Engineer: The target is guanine deaminase from Actinomycetes.

Target sequence: MTDFLQHVLTKAVAASLAHVESGGIPFVGVIVDGERVLSEFGVNRVHETGDPTAHAEIVAIRDALAASGRTELRGTILLATGEPCGMCYRYALDTGITDIRVAVPRDEVAALGFDYRDSYRSFGITDTIRGSHMHPLRVPGDTEPFTRFLSLHNI

Starting binder sequence: GRKLLSDKAVAEAQRLADDVETGKRRLTGSEIWFLAVVWMKLDRERDTLDPFYRALYERIQRVLMRIAEEEYGILDDDPSVSFEFFIQ

Predicted complex (target, then binder):
Amino acid sequence: MTDFLQHVLTKAVAASLAHVESGGIPFVGVIVDGERVLSEFGVNRVHETGDPTAHAEIVAIRDALAASGRTELRGTILLATGEPCGMCYRYALDTGITDIRVAVPRDEVAALGFDYRDSYRSFGITDTIRGSHMHPLRVPGDTEPFTRFLSLHNI
Amino acid sequence: GRKLLSDKAVAEAQRLADDVETGKRRLTGSEIWFLAVVWMKLDRERDTLDPFYRALYERIQRVLMRIAEEEYGILDDDPSVSFEFFIQ
């Protein structure tokens, strides 16, 4: 189980890096049920869709719902290359996802220049709620998409 | 030191801000991500910015707030809440 999650999350990190090389932001989400991948790798689609909620995790969740025909995702796992913001946590929990595995946790993502830590209070994501649902799952190269973004853009 | 951004990043941020402010064109998603990350980097140091970086920070903030409202219908007055929609 953990080996499978690490394998999929490693692929999500590689997809994140490829996304950055094509002009994107380094966030990928994906939904897993047991040893089955339920979604494509989700990336931010806010600009191309005009939907301000189309974050990587929400895109992945919507894709999993559509692909599975389910109305909720209880028992599944959200894998995220960077820890979800407060909005994405709220949506994941509201769809029934209670297990969120994160390659790069929010404090490290913030230190890399992607600081959305102000979002959690607005969406009711307390430290207790976060601690109950988020589990770090580090994989090789997981910070590379973030540092590549900074390097690519001279930041 | 006080150098928070490369000269290239400063020049690019100013060029993009000028394009938005003059109405020349809409920015690409990649360019919006760039401005948002630059803004967040300056915002982490907001209490200690020198006058140059403070002017740049405030300029980028105004540009991003304009894009958020006009292109995405985001009406929140808090820049940190509004800009999170761009970067996740």

Analyst: Every structure and binding outcome here comes from prediction, and nothing is measured.

Engineer: The first design makes Met40→Arg/Tyr72→Gln in the binder. Met40 rests against the target's Phe114 and Asp115, while Tyr72 covers its Val46, His47 and Gly50 and hydrogen-bonds to that histidine. What happens?

Analyst: There is a large predicted loss, so the starting design stays. The binder cannot be placed reliably, which leaves no new contacts to read. Trading two largely nonpolar contact surfaces for polar ones may be the cost, but neither substitution is isolated.

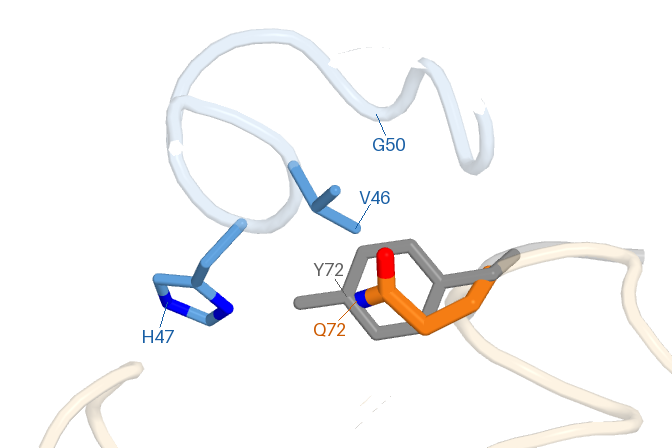
Binder Tyr72→Gln beside target Val46, His47 and Gly50, with the old side chain gray, the new one orange and target residues blue. Dashes in these pictures mark polar contacts in a single prediction; a bond that most other predictions lack is treated as absent in the text.

Engineer: What about Glu84→Ser, in the binder's fourth helix? The glutamate touches target Tyr116 and Ser119, with hydrogen bonds to His55 and the Ser119 backbone.

Analyst: Computed binding goes up, and this becomes the best design so far. Ser84 keeps only the Tyr116 contact, while binder Ile32 and Trp33 now reach target His47. Removing a negative charge near target Asp118 may outweigh the lost hydrogen bonds.

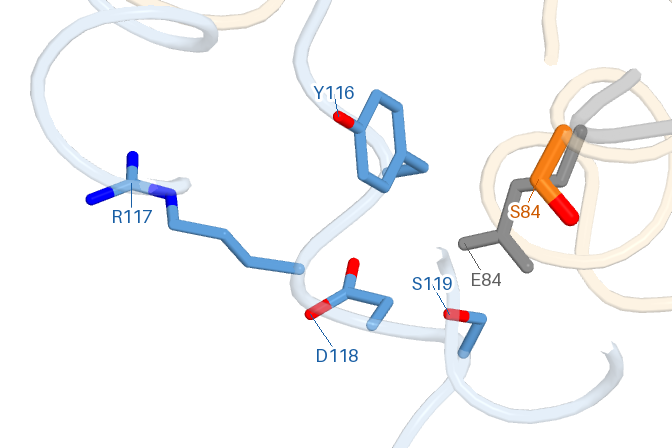
Binder Glu84→Ser with target Tyr116, Arg117, Asp118 and Ser119.

Engineer: On top of that comes Glu69→Arg/Asp78→Asn, in the third helix and the loop after it. Neither original residue has a lasting contact with the target.

Analyst: The pair brings a predicted gain and is carried forward. The new residues make no lasting contact either, so contacts don't explain it. A less negative binder might suit this surface, though that is conjecture.

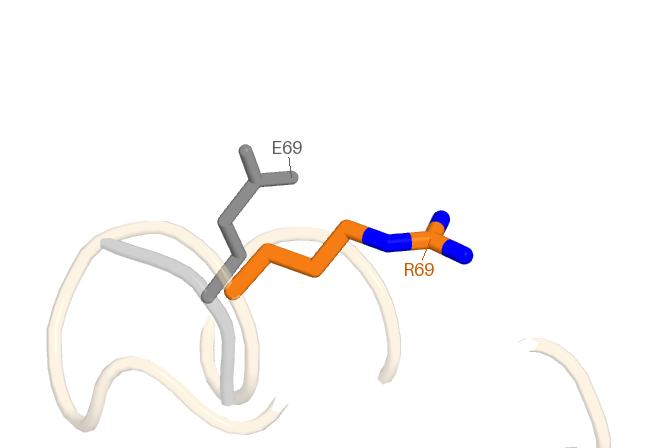
Binder Glu69→Arg, with no target residue near enough to draw.

Engineer: How does Gly29→Gln/Gln88→Val fare? Gly29 grazes target His47. Gln88, at the binder's tip, nestles among target Phe27, His55, Glu57, Pro84, Cys85 and Tyr116, and hydrogen-bonds to the Ala56 and Cys85 backbones.

Analyst: It is far inferior by the score and is dropped. Val88 loses Phe27, Glu57, Pro84 and the bond to Cys85. Gln29 bonds to the His47 backbone, while binder Ile32 and Trp33 lose that histidine. Valine is probably too short and nonpolar for the pocket, although either substitution could be responsible.

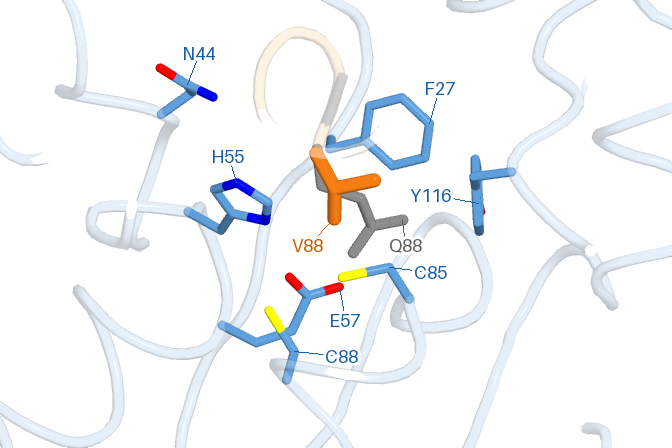
Binder Gln88→Val among target Phe27, His55, Glu57, Cys85 and Tyr116.

Engineer: And Gly29→Asp alone, at that same second-helix position grazing target His47?

Analyst: The modelled interaction gets weaker, so glycine stays. Asp29 leans on His47, and binder Ile32 and Trp33 again lose touch with it. A side chain here may crowd the histidine, which would also fit the glutamine result.

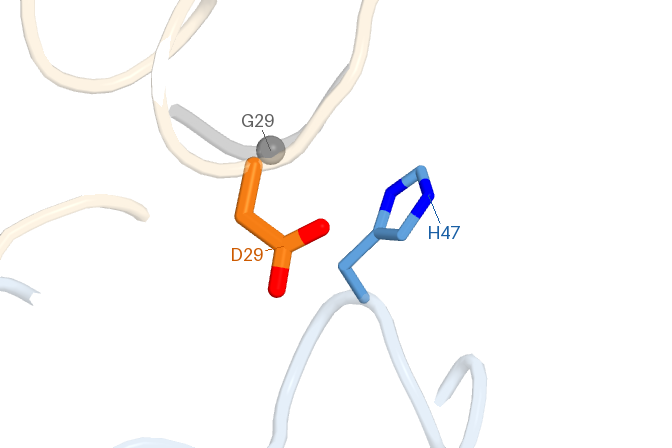
Binder Gly29→Asp next to target His47.

Engineer: Next is Leu5→Val/Phe85→Ser. Leu5, in the binder's opening loop, skims target Ile155. Phe85 lies against target Pro52 and Met87, and its backbone hydrogen-bonds to His55.

Analyst: Computed binding goes down, and neither is kept. Val5 still skims Ile155, and Ser85 retains the backbone bond but leaves Pro52 and Met87. Uncovering that hydrophobic patch seems the likelier cause, though the pair isn't separated.

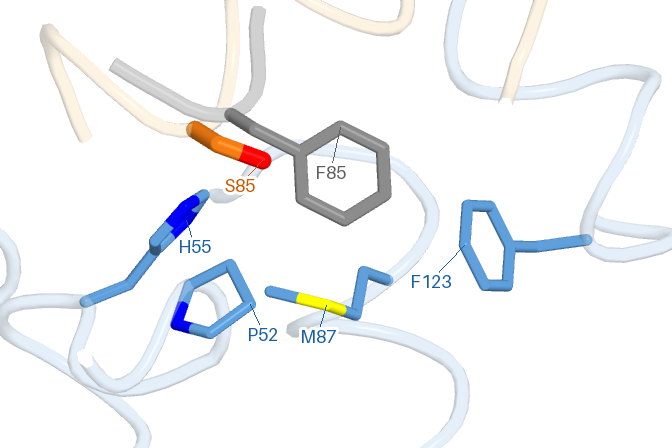
Binder Phe85→Ser with target Pro52, His55, Met87 and Phe123.

Engineer: What does Ile32→Ala/Phe86→Tyr do? Both binder residues touch target His47, and the Phe86 backbone hydrogen-bonds to target Asn44.

Analyst: It gives a large predicted loss and is set aside. Ala32 has no stable contact, Tyr86 only brushes target Ile25 and Asn44, and binder Trp33 lets go of His47. A smaller residue at 32 may loosen the packing, or the added hydroxyl at 86 may fit poorly.

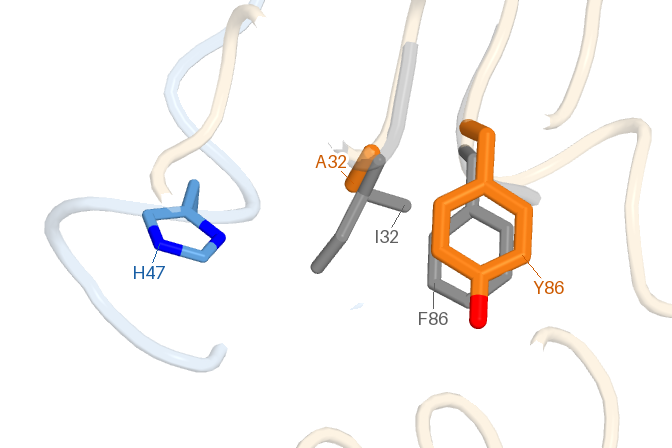
Binder Ile32→Ala/Phe86→Tyr around target His47.

Engineer: Phe34→Tyr adds just a hydroxyl in the second helix, where the ring sits against target His153 and Ile155. Does it matter?

Analyst: The modelled interaction gets much weaker, so Phe34 stays. Tyr34 touches the same residues, and those contacts don't explain the drop. Farther off, binder Phe86 loses target Asn44 and His47, and binder Gln88 trades its bond to Ala56 for one to His55. Burying a hydroxyl without a partner is costly, and perhaps the binder shifts to avoid that.

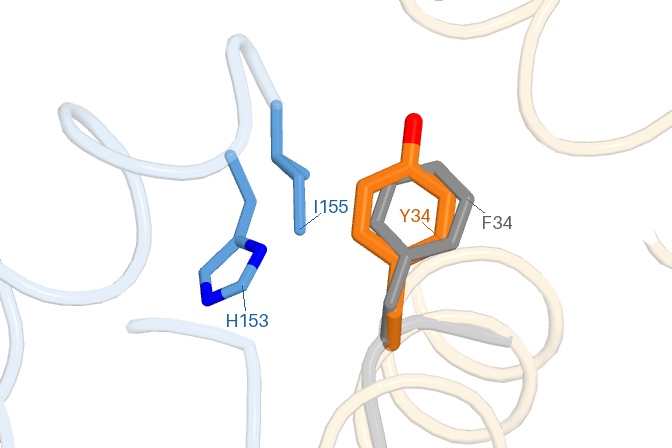
Binder Phe34→Tyr beside target His153 and Ile155.

Engineer: What about Tyr72→Ser? That third-helix ring spans target Val46, His47 and Gly50, with a hydrogen bond to His47.

Analyst: Computed binding goes down sharply, and the tyrosine is retained. Ser72 hardly reaches those residues, and binder Trp33 and Phe86 also lose His47. Serine offers a hydroxyl but lacks the ring's reach and breadth, which this patch appears to need. The design containing Gln72 fits that reading.

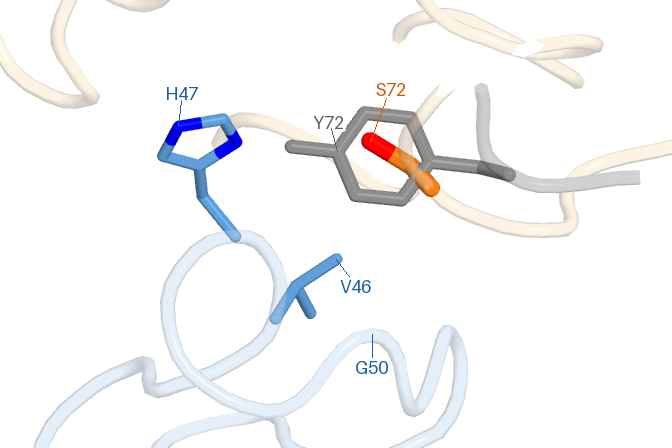
Binder Tyr72→Ser with target Val46, His47 and Gly50.

Engineer: Now take Ser30→Val/Trp33→Ala, in the second helix. Ser30 lightly touches target Gly23 and His153. Trp33 contacts target Gly24, Ile25, Asn44 and Phe149, and both touches and hydrogen-bonds to His47.

Analyst: This is superior by the score and becomes the best design so far. Val30 settles against Gly23, Ala33 only grazes Ile25 and Phe149, and binder Ile32 and Phe86 lose His47. The contacts alone don't account for a gain. Valine may fit better, or removing the bulky tryptophan may relieve strain, but neither can take the credit alone.

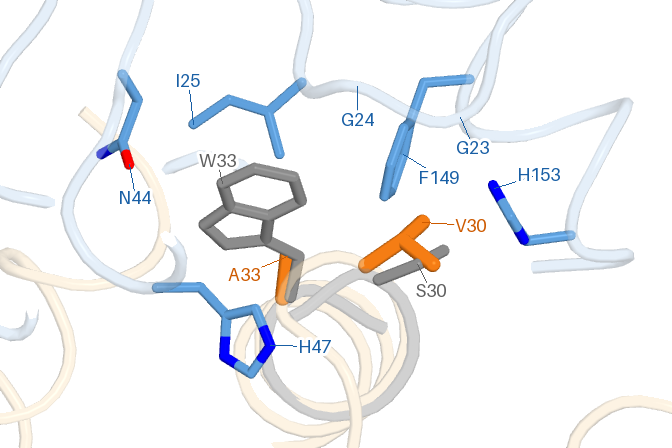
Binder Ser30→Val/Trp33→Ala with target Gly23, Gly24, Ile25, Asn44, His47, Phe149 and His153.

Engineer: From there, how does Ile32→Gln/Arg44→Lys compare? Ile32 now has no stable target contact, and Arg44 hydrogen-bonds to the backbone of target Ala110.

Analyst: Computed binding is about level, so the best design so far stands. Gln32 brushes target His47, and Lys44 brushes Ala110 and Ala111 without the bond. Binder Tyr72 loses its bond to His47 as the binder's Leu27 backbone gains one. The Ala110 bond may matter little, or the changes may offset each other.

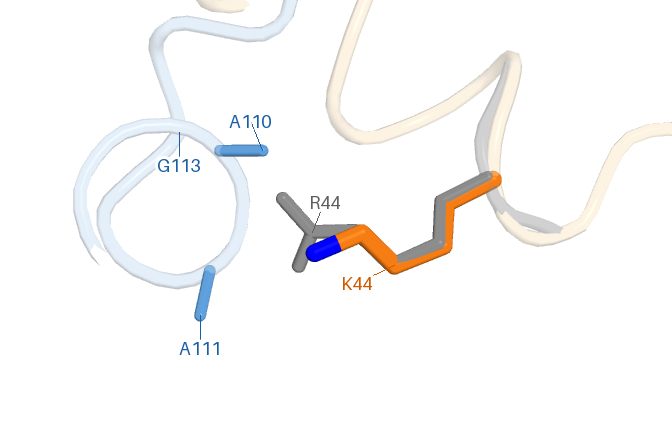
Binder Arg44→Lys near target Ala110, Ala111 and Gly113.

Engineer: And Thr28→Tyr/Arg44→Gln? Thr28, in a loop, just reaches target His47, and Arg44 has that bond to Ala110.

Analyst: The prediction is essentially unchanged, and the pair isn't adopted. Tyr28 remains at the fringe of His47. Gln44 keeps the Ala110 bond and adds one to target Asp115, suggesting that this position doesn't require a positive charge.

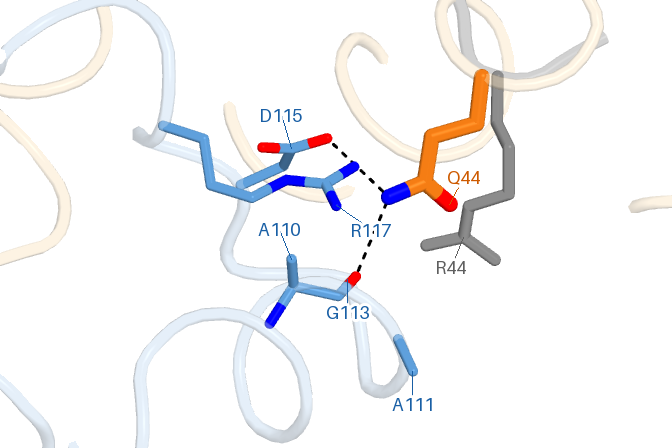
Binder Arg44→Gln with target Ala110, Ala111, Gly113, Asp115 and Arg117.

Engineer: What happens with Phe85→Tyr/Gln88→Asn? Phe85 covers target Pro52 and Met87. Gln88 sits among target Phe27, His55, Pro84, Cys85 and Tyr116, now hydrogen-bonding to Glu57.

Analyst: By the score it is roughly a tie, so nothing is carried forward. Tyr85 preserves the ring's contacts. Asn88 gives up Glu57 and Pro84 but hydrogen-bonds to target Asn44, His55, Tyr116 and the Glu83 backbone. The pocket seems to offer a shorter amide alternative partners.

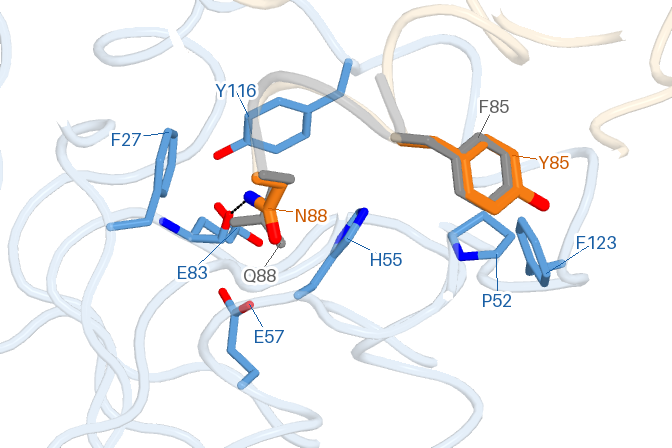
Binder Phe85→Tyr/Gln88→Asn among target Phe27, Pro52, His55, Glu57, Glu83 and Tyr116.

Engineer: Consider Val30→Glu/Val37→Leu. Val30 meets target Gly23, and Val37, farther along the same helix, meets target Gly113, Phe114 and Ile155.

Analyst: The modelled interaction holds about steady, and both valines stay. Glu30 adds target Phe149 and a hydrogen bond to His153. Leu37 exchanges Gly113 for Phe149, while binder Met40 loses Phe114. The new contacts may simply balance the lost ones.

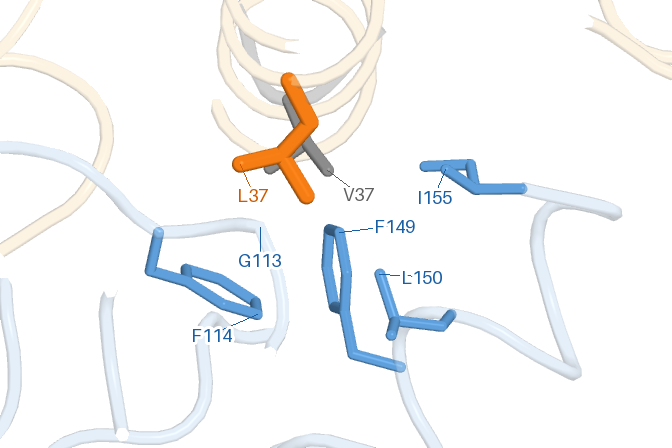
Binder Val37→Leu with target Gly113, Phe114, Phe149, Leu150 and Ile155.

Engineer: How about Ala9→Arg/Phe34→Tyr? Ala9, in the first helix, skims target His153, Asn154 and Ile155, and Phe34 still rests on His153 and Ile155.

Analyst: The predicted loss is large, and both are discarded. Arg9 lies against Ile155 and Tyr34 keeps the ring's partners, but binder Ser6 loses its bond to the Asn154 backbone, and binder Met40 loses target Phe114. Tyr34 is the likelier cause, given its earlier effect alone.

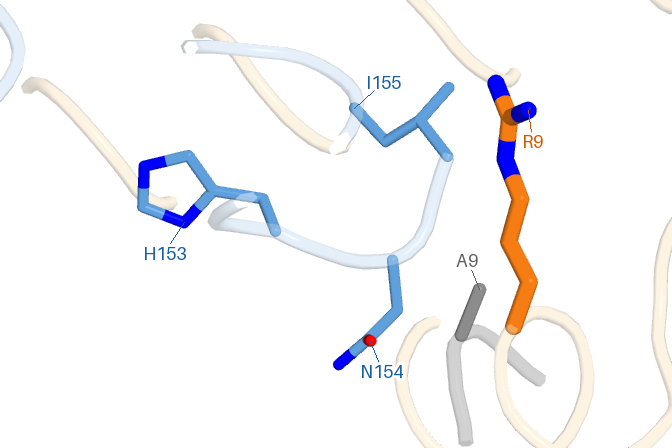
Binder Ala9→Arg beside target His153, Asn154 and Ile155.

Engineer: What of Arg44→Thr/Ile87→Lys? Arg44 bonds to the target's Ala110 backbone, and Ile87, in the fourth helix, presses against target Phe114 and Tyr116.

Analyst: It is far inferior by the score and isn't kept. Thr44 has no lasting contact. Lys87 retains Phe114 and bonds to the target's Asp115 backbone, but loses Tyr116. Since position 44 tolerates other substitutions, I suspect the charge beside those aromatic rings, though threonine may contribute.

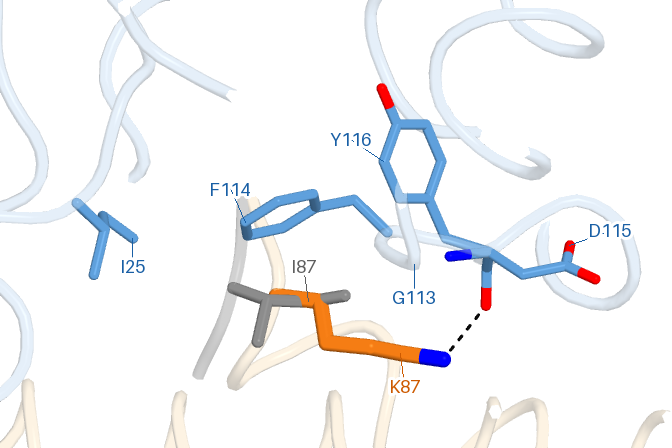
Binder Ile87→Lys with target Ile25, Gly113, Phe114, Asp115 and Tyr116.

Engineer: Which design is best overall?

Analyst: The one carrying Ser30→Val/Trp33→Ala/Glu69→Arg/Asp78→Asn/Glu84→Ser. It shows a large predicted gain over the start, and its interface is modelled with confidence.

Its sequence is: GRKLLSDKAVAEAQRLADDVETGKRRLTGVEIAFLAVVWMKLDRERDTLDPFYRALYERIQRVLMRIAREEYGILDDNPSVSFSFFIQ

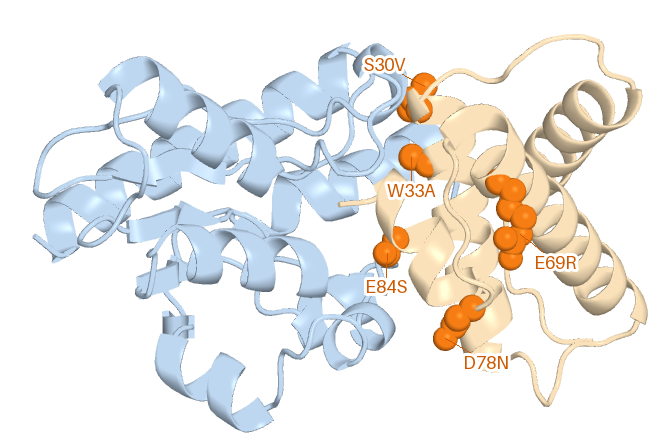
The whole final complex, with the target pale blue, the binder pale orange and side chains that differ from the start as orange spheres.

Engineer: So what does this target want from a binder?

Analyst: The predictions most clearly favor two aromatic residues: binder Phe34 against target His153 and Ile155, and binder Tyr72 across target Val46, His47 and Gly50. Paired substitutions suggest, less firmly, an aromatic ring at 85 for target Pro52 and Met87, a hydrophobic residue at 87 for Phe114 and Tyr116, and an amide at 88 for the pocket around His55 and Glu57.

They also favor glycine at binder position 29, serine over glutamate at 84, Val30 together with Ala33, and Arg69 together with Asn78. Position 44 appears to accept arginine, lysine or glutamine. They argue against tyrosine at 34, serine at 72 and aspartate at 29, and more tentatively against serine at 85, lysine at 87, valine at 88 and Ala32 paired with Tyr86.